The target was adenylate kinase from Devosia.

Target sequence: MADAVRVLITGNGGSGKTWLGERLSRRLAVPLVRLDDLYWEGAYGGKERDKRVVFDEVVERATEGSWVMEGVYGWLLPAALPRASEFIFLDLPVEECLDNVRRRGNQGGGSEASFAALLAWVAEYPTRSNANSRQAHQQLWDGFEGTKYVLGNRGEIDEFAGLR

Starting nanobody (VHH), numbered sequentially along the chain: QVQLQESGGGLVQPGGSLRLSCAASGFTDDADEMSWVRQAPGEGREWVSSIISLFGITYYADSVKGRFTIARDNVKNTLYLLMDSLKSDDTAVYYCAREVSGRYITITSWGQGTQVTVSS

Predicted complex (target, then binder):
């Protein structure tokens, strides 16, 4: 059987998940699945979908061929991890993540308050106590038994993407 | 809207065990993330463990991994923390928390805490 390519990417907001995911998707000629697009209905700031439904959809989607999948949701990553061939943790310093978010600005058309909330949320990544935290992502990464990588800065991400 | 009450703390010797309970009153969902967070004297809050029982997902801080077990009884609306092989460094007030998140917003309900003291 052909070996499926199933790359899962996680990390903080502003860590480069989407950038790396898009680049790998193009080079590997496989679809990119953004977990944000599955969990939220409509534009950013829209209504969250039922977590049970989304989890089941990701389980099913993870069995379909080859893919690149990226997201911050530690509660959702386990739906894909059993099928993943590679797991990449983008573990950038929080200040670099914040700089990246600020550089991109409020592109989604949301309120100024929602952009400020995004920055605060990104800042909390190393200290918050939930499934979308650095420690939760580290735990998932530590437990993964397939091919895995941790990339700690933009230079490492660029080099990784270049070698693929 | 959800009220959380911890119990089960106390004085225990190193190597001992305790089971903490957190009774929730009001509506909770087994897809909700529930957590234990502790605070030692003079220190900030330290995350200990989280569970989302619907998905069978548990997380542990490195400092407690292998010694603590988190569990949730959705029928009784009760969160548990079974603490084994306790060390003096585990001395803290332990808080139960329930999280509800919107996009880029985390709203946390906290209990009042229960004291755990590990001392010879």

All structures and binding effects described here were predicted by computation, and none was measured.

The first trial, A31E in the binder's CDR1, was predicted to be neutral. Alanine had only grazed target K51 and R52, whereas glutamate lay against K51 and formed a salt bridge with R52. It also approached target D50, whose like charge may have cancelled the benefit. The starting design remained the parent, the design on which the next trial was built.

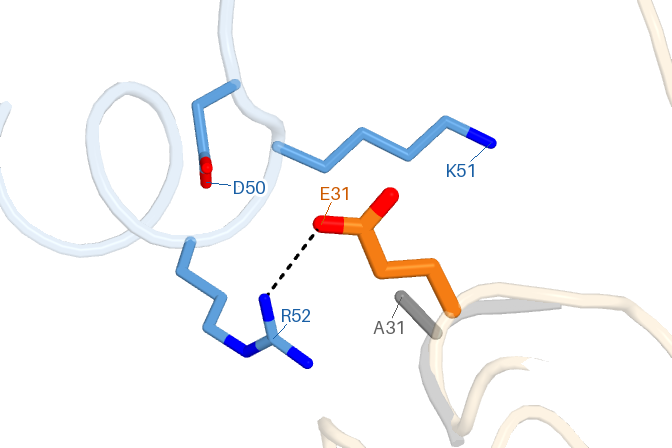
A31E beside target D50, K51 and R52, with the old side chain gray, the new one orange and target residues blue. Only one of the repeated predictions is pictured each time, with dashes for its possible hydrogen bonds; the text follows the consensus of the predictions, so the two can differ.

With E99Y in CDR3, computed binding stayed about level, and the parent was kept. Glutamate's hydrogen bond to target N130 gave way to glancing contact with S129 and N130, and binder F55 lost contact with target R52. Neither interaction seemed essential here.

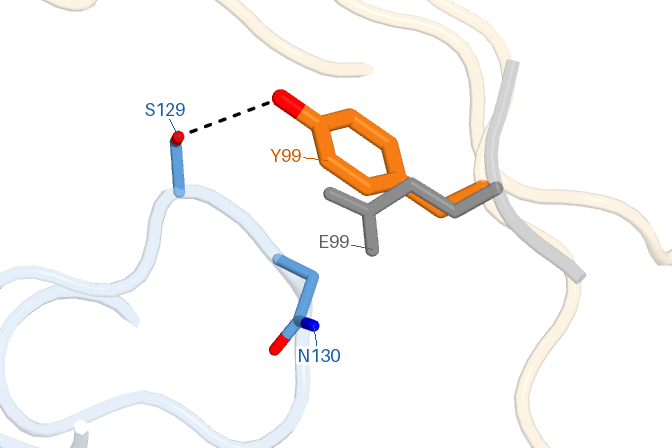
E99Y with target S129 and N130.

D29Q in CDR1 made no appreciable difference to predicted binding and was not kept. Aspartate had formed a salt bridge with target R52, while glutamine found no lasting partner. Binder D30 also paired with R52 and might have been enough.

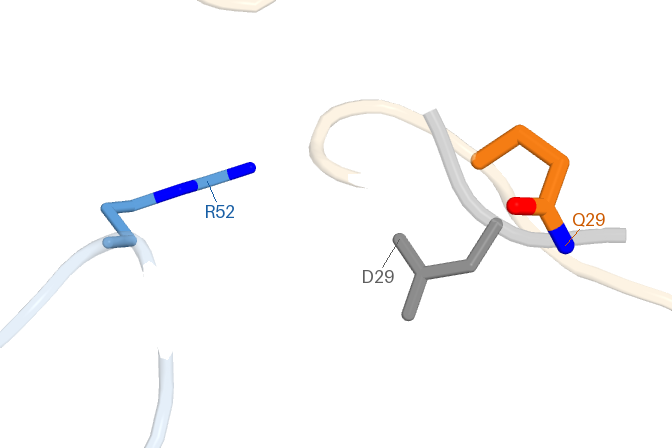
D29Q with target R52.

D29F, at the same position, was also predicted to be neutral, leaving the parent unchanged. Phenylalanine made no stable contact, and this time binder D30 lost its bridge to target R52 too. Even together, these bridges apparently contributed little, as is common when water competes for charged groups.

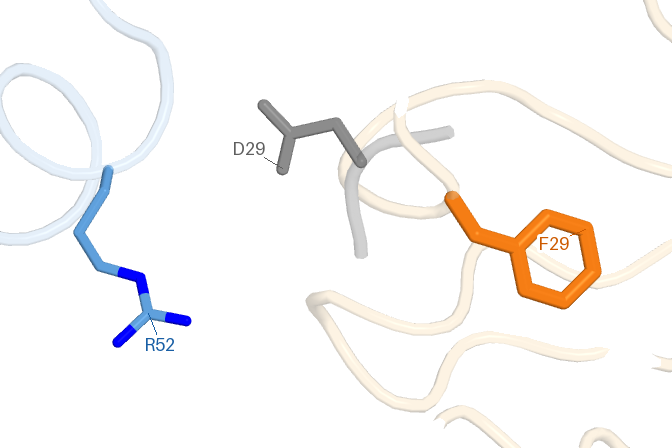
D29F with target R52.

The next trial combined F55M and Y59K in CDR2 with G102L in CDR3. The variant was predicted to bind more weakly and was dropped. Binder F55 had nestled among target K51, R52, F55 and W75, while binder Y59 had hydrogen-bonded to the backbone of target G74 and rested against A131, A136, Q139 and L140. The variant could not be placed reliably on the target. Losing two aromatic rings was a plausible cause, though no replacement was tested alone.

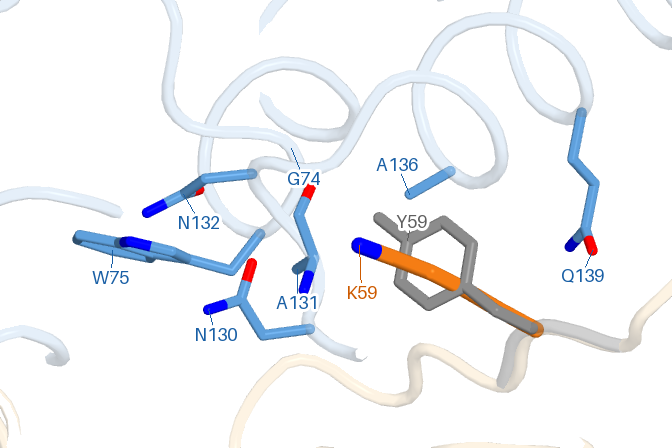
Y59K, with the variant laid onto the parent's pose, near target G74, W75, A131, A136 and Q139.

Computed binding went up with R103N in CDR3, and this variant became the parent. Arginine had leaned on target W40. Asparagine instead lay against target G45, and its backbone hydrogen-bonded to E48. Binder Y104 gained contact with target W40, although binder E33, I52 and F55 lost packing against target A131, W75 and R52, respectively. The shorter side chain may have let the loop settle and made room for the neighboring tyrosine.

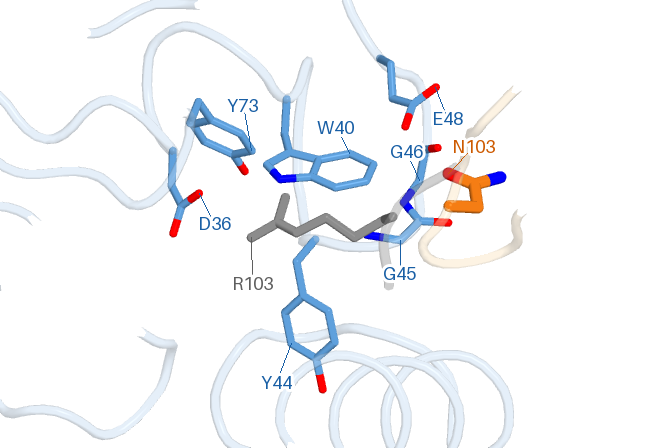
R103N with target residues including W40, Y44, G45 and E48.

Y104H in CDR3 was predicted to be deleterious and was set aside. Tyrosine had touched target W40, Y44, A117, L118 and W121, a broad, largely hydrophobic patch. The smaller, more polar histidine probably covered it less well, but there was no dependable model of the complex to check this against.

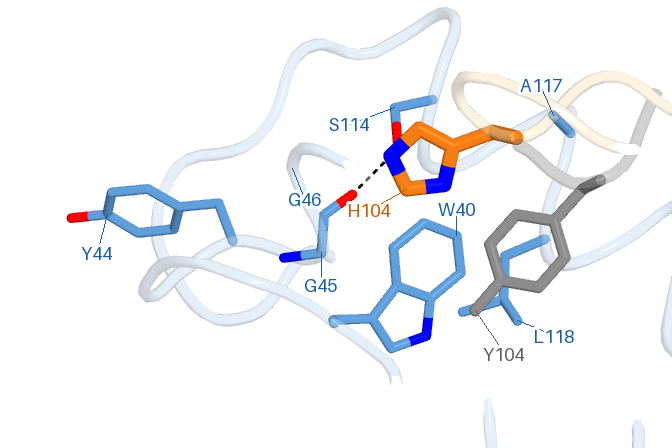
Y104H with target residues including W40, Y44, A117 and L118.

The CDR3 replacement G102R gave a design predicted to bind far more tightly, which became the parent. The contacts did not explain the gain, since glycine and arginine both merely brushed target E48. A less flexible loop or longer-range attraction to that glutamate was possible, but neither was established.

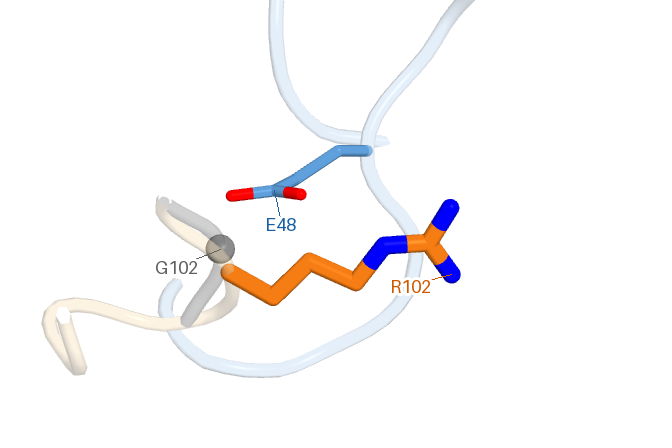
G102R with target E48.

When F55I, Y59T and Y104V were made together, computed binding went down sharply, and the parent stayed. Binder F55 had contacted target K51, F55 and W75; binder Y59 had met target A131, A136 and Q139; and binder Y104 had covered the hydrophobic patch. No trustworthy arrangement emerged for the variant. Short, branched side chains presumably lacked the reach of the rings, although their separate costs were unknown.

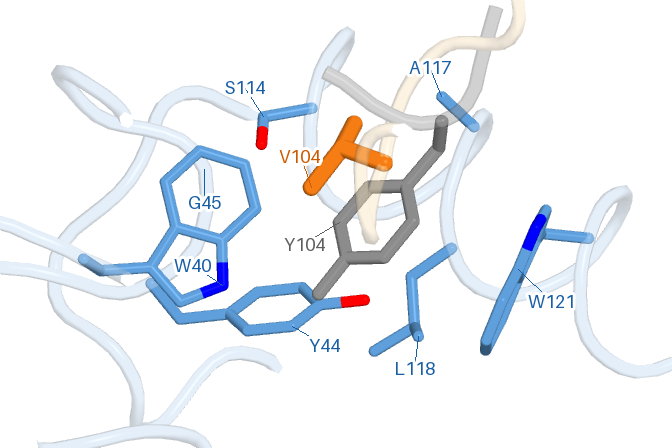
Y104V with target residues including W40, Y44, L118 and W121.

A31V in CDR1 was expected to give a weaker binder and was not adopted. Valine pressed against target K51, which alanine had only skimmed. That closer contact offered no clear reason for the loss, a reminder that more contact need not be favorable.

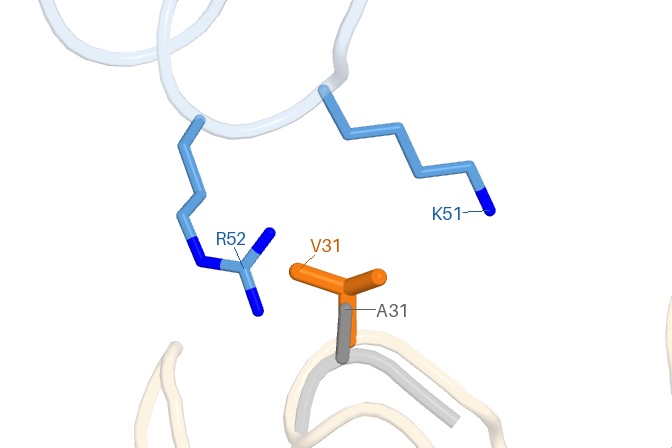
A31V with target K51 and R52.

Another trial joined E33P in CDR1 to the reversions R102G and N103R. The combination was predicted to be strongly deleterious and was discarded. Proline still touched target N130 but lost glutamate's hydrogen bond to the A131 backbone. Binder R103 kept contact with target W40 but lacked the hydrogen bonds to G45 and E48, and binder Y104 parted from W40. New contacts from binder A31 and D32 to target K51, and from binder S35 to target S129, evidently did not compensate.

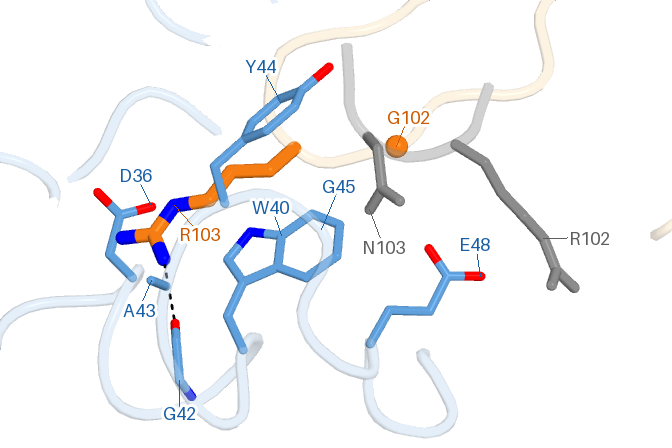
N103R and R102G with target residues including W40, Y44, G45 and E48.

V100R in CDR3 left computed binding essentially unchanged, so the parent was retained. Neither side chain engaged the target consistently, which probably explained why so large a chemical change was tolerated.

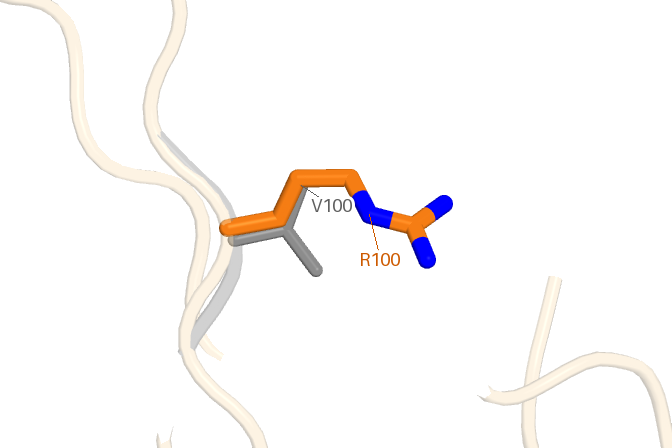
V100R, with no target residue close enough to be drawn.

With N103R alone, the nanobody was predicted to bind far more weakly, and N103 stayed. Asparagine had hydrogen-bonded to the backbone of target G45 and, through its own backbone, to target E48. Arginine retained only the contact with target W40. Binder Y104 again lost W40, and binder E99 lost its hold on target N130. Because binder R102 was still present, this trial isolated the value of asparagine, which seemed to extend to other parts of the loop.

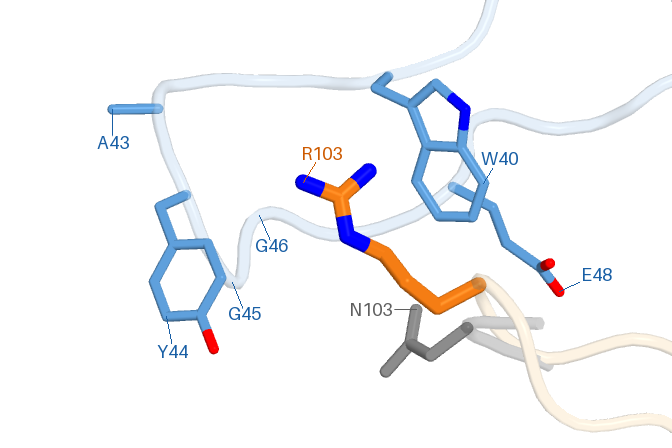
N103R with target residues including W40, G45 and E48.

S50E and T58I in CDR2, together with Y104N, were expected to make a much weaker binder and were rejected. Binder S50 had only grazed target S129, and binder T58 had lacked a steady partner, whereas Y104 had spanned the target's hydrophobic patch. Losing the tyrosine was thus the likeliest cause, but the variant's placement was too uncertain to interpret, and the other replacements could have contributed.

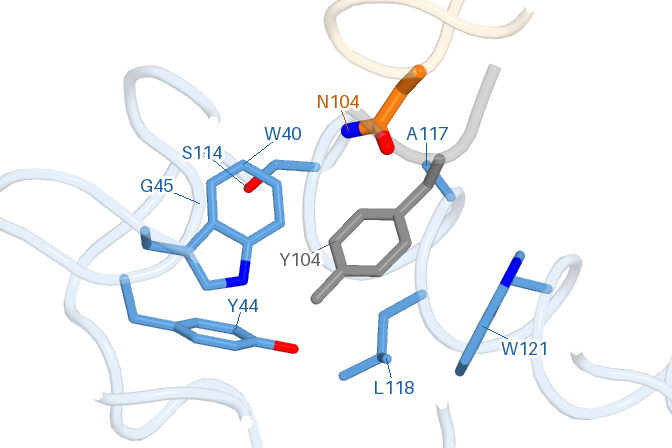
Y104N with target residues including W40, Y44, L118 and W121.

R102G, N103R and T106V, all in CDR3, sent computed binding steeply down, leaving the parent in place. Binder R103 formed a salt bridge with target D36 and lay against W40 and Y44, while binder V106 made faint contact with target W121 and N130. However, the hydrogen bonds to target G45 and E48 disappeared, as did binder Y104's contact with W40. The new salt bridge appeared to be a poor substitute.

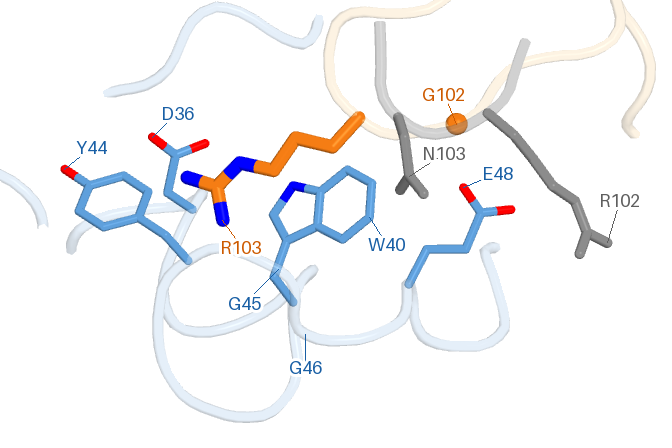
N103R and R102G with target residues including D36, W40, Y44 and E48.

The combination of I57L in CDR2 with R102E and N103R was predicted to be deleterious and was not carried forward. Leucine preserved isoleucine's contacts with target W75 and P78, and binder E102 sat at the fringe of target E48. Here binder R103 lost the bond to E48 but hydrogen-bonded to the backbones of target G45 and G46. That may have been why the decline was milder than with N103R alone.

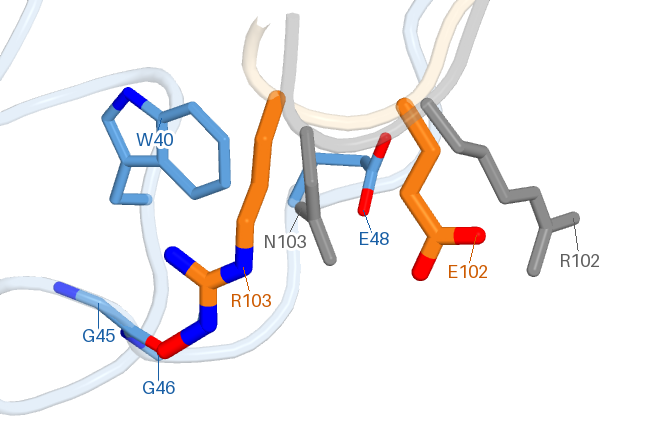
N103R and R102E with target W40, G45, G46 and E48.

A variant carrying A31V in CDR1 with L54R and I57L in CDR2 was predicted to bind more tightly and became the parent. Binder V31 now rested against target R52, and binder R54 kept leucine's contact with that residue despite their like charges. Binder L57 touched target W75 and P78 more lightly than isoleucine had. Meanwhile, binder Y59 gained packing against target N130 and hydrogen bonds to the S129 and N130 backbones, a rearrangement that may have supplied the benefit. No single replacement could be credited, and A31V alone had lowered computed binding.

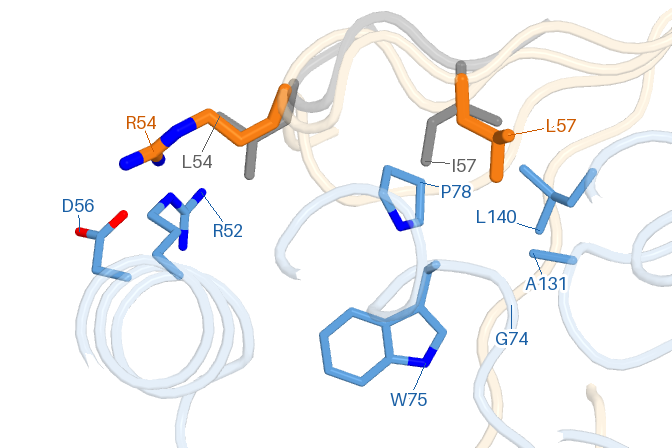
I57L and L54R with target residues including R52, D56, W75 and P78.

After N103T in CDR3, computed binding went down, and asparagine was retained. Threonine kept the contact with target W40 and the backbone hydrogen bond to E48, and its side chain also bonded to E48. It lost both packing and hydrogen bonding to target G45, suggesting that asparagine's longer amide better suited this target loop.

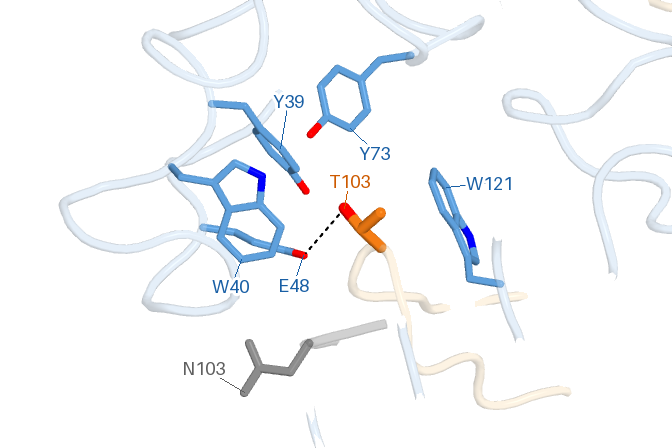
N103T, with the parent laid onto the new pose, near target Y39, W40, E48, Y73 and W121.

The best design overall carried A31V, L54R, I57L, G102R and R103N. It was expected to be a far stronger binder than the starting nanobody, and its interface was modelled with confidence.

Final sequence: QVQLQESGGGLVQPGGSLRLSCAASGFTDDVDEMSWVRQAPGEGREWVSSIISRFGLTYYADSVKGRFTIARDNVKNTLYLLMDSLKSDDTAVYYCAREVSRNYITITSWGQGTQVTVSS

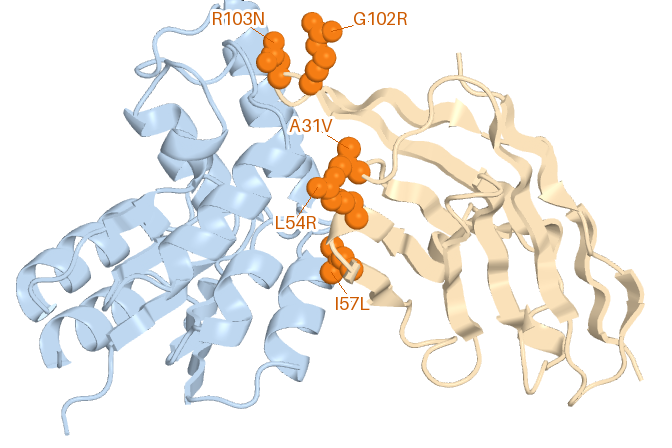
The whole final complex, with the target pale blue, the binder pale orange and side chains that differ from the start as orange spheres.

Against this target, the predictions favored aromatic side chains supported by hydrogen bonds to the target's loop backbones. The clearest preferences were in CDR3: tyrosine at 104 to cover target W40, Y44, A117, L118 and W121, asparagine at 103 to engage target G45 and E48, and arginine over glycine at 102, for reasons the contacts left open. In CDR2, the favored designs kept F55 against target K51, F55 and W75, and Y59 near target A131 and A136, although those rings were only replaced in combinations. Binder V31, R54 and L57 were favored as a set.

The predictions argued against shrinking the aromatic residues, placing arginine or threonine at binder position 103, or introducing V31 alone. Adding or removing salt bridges between CDR1 and target R52 made little difference to computed binding, as did the replacements tried at binder positions 99 and 100.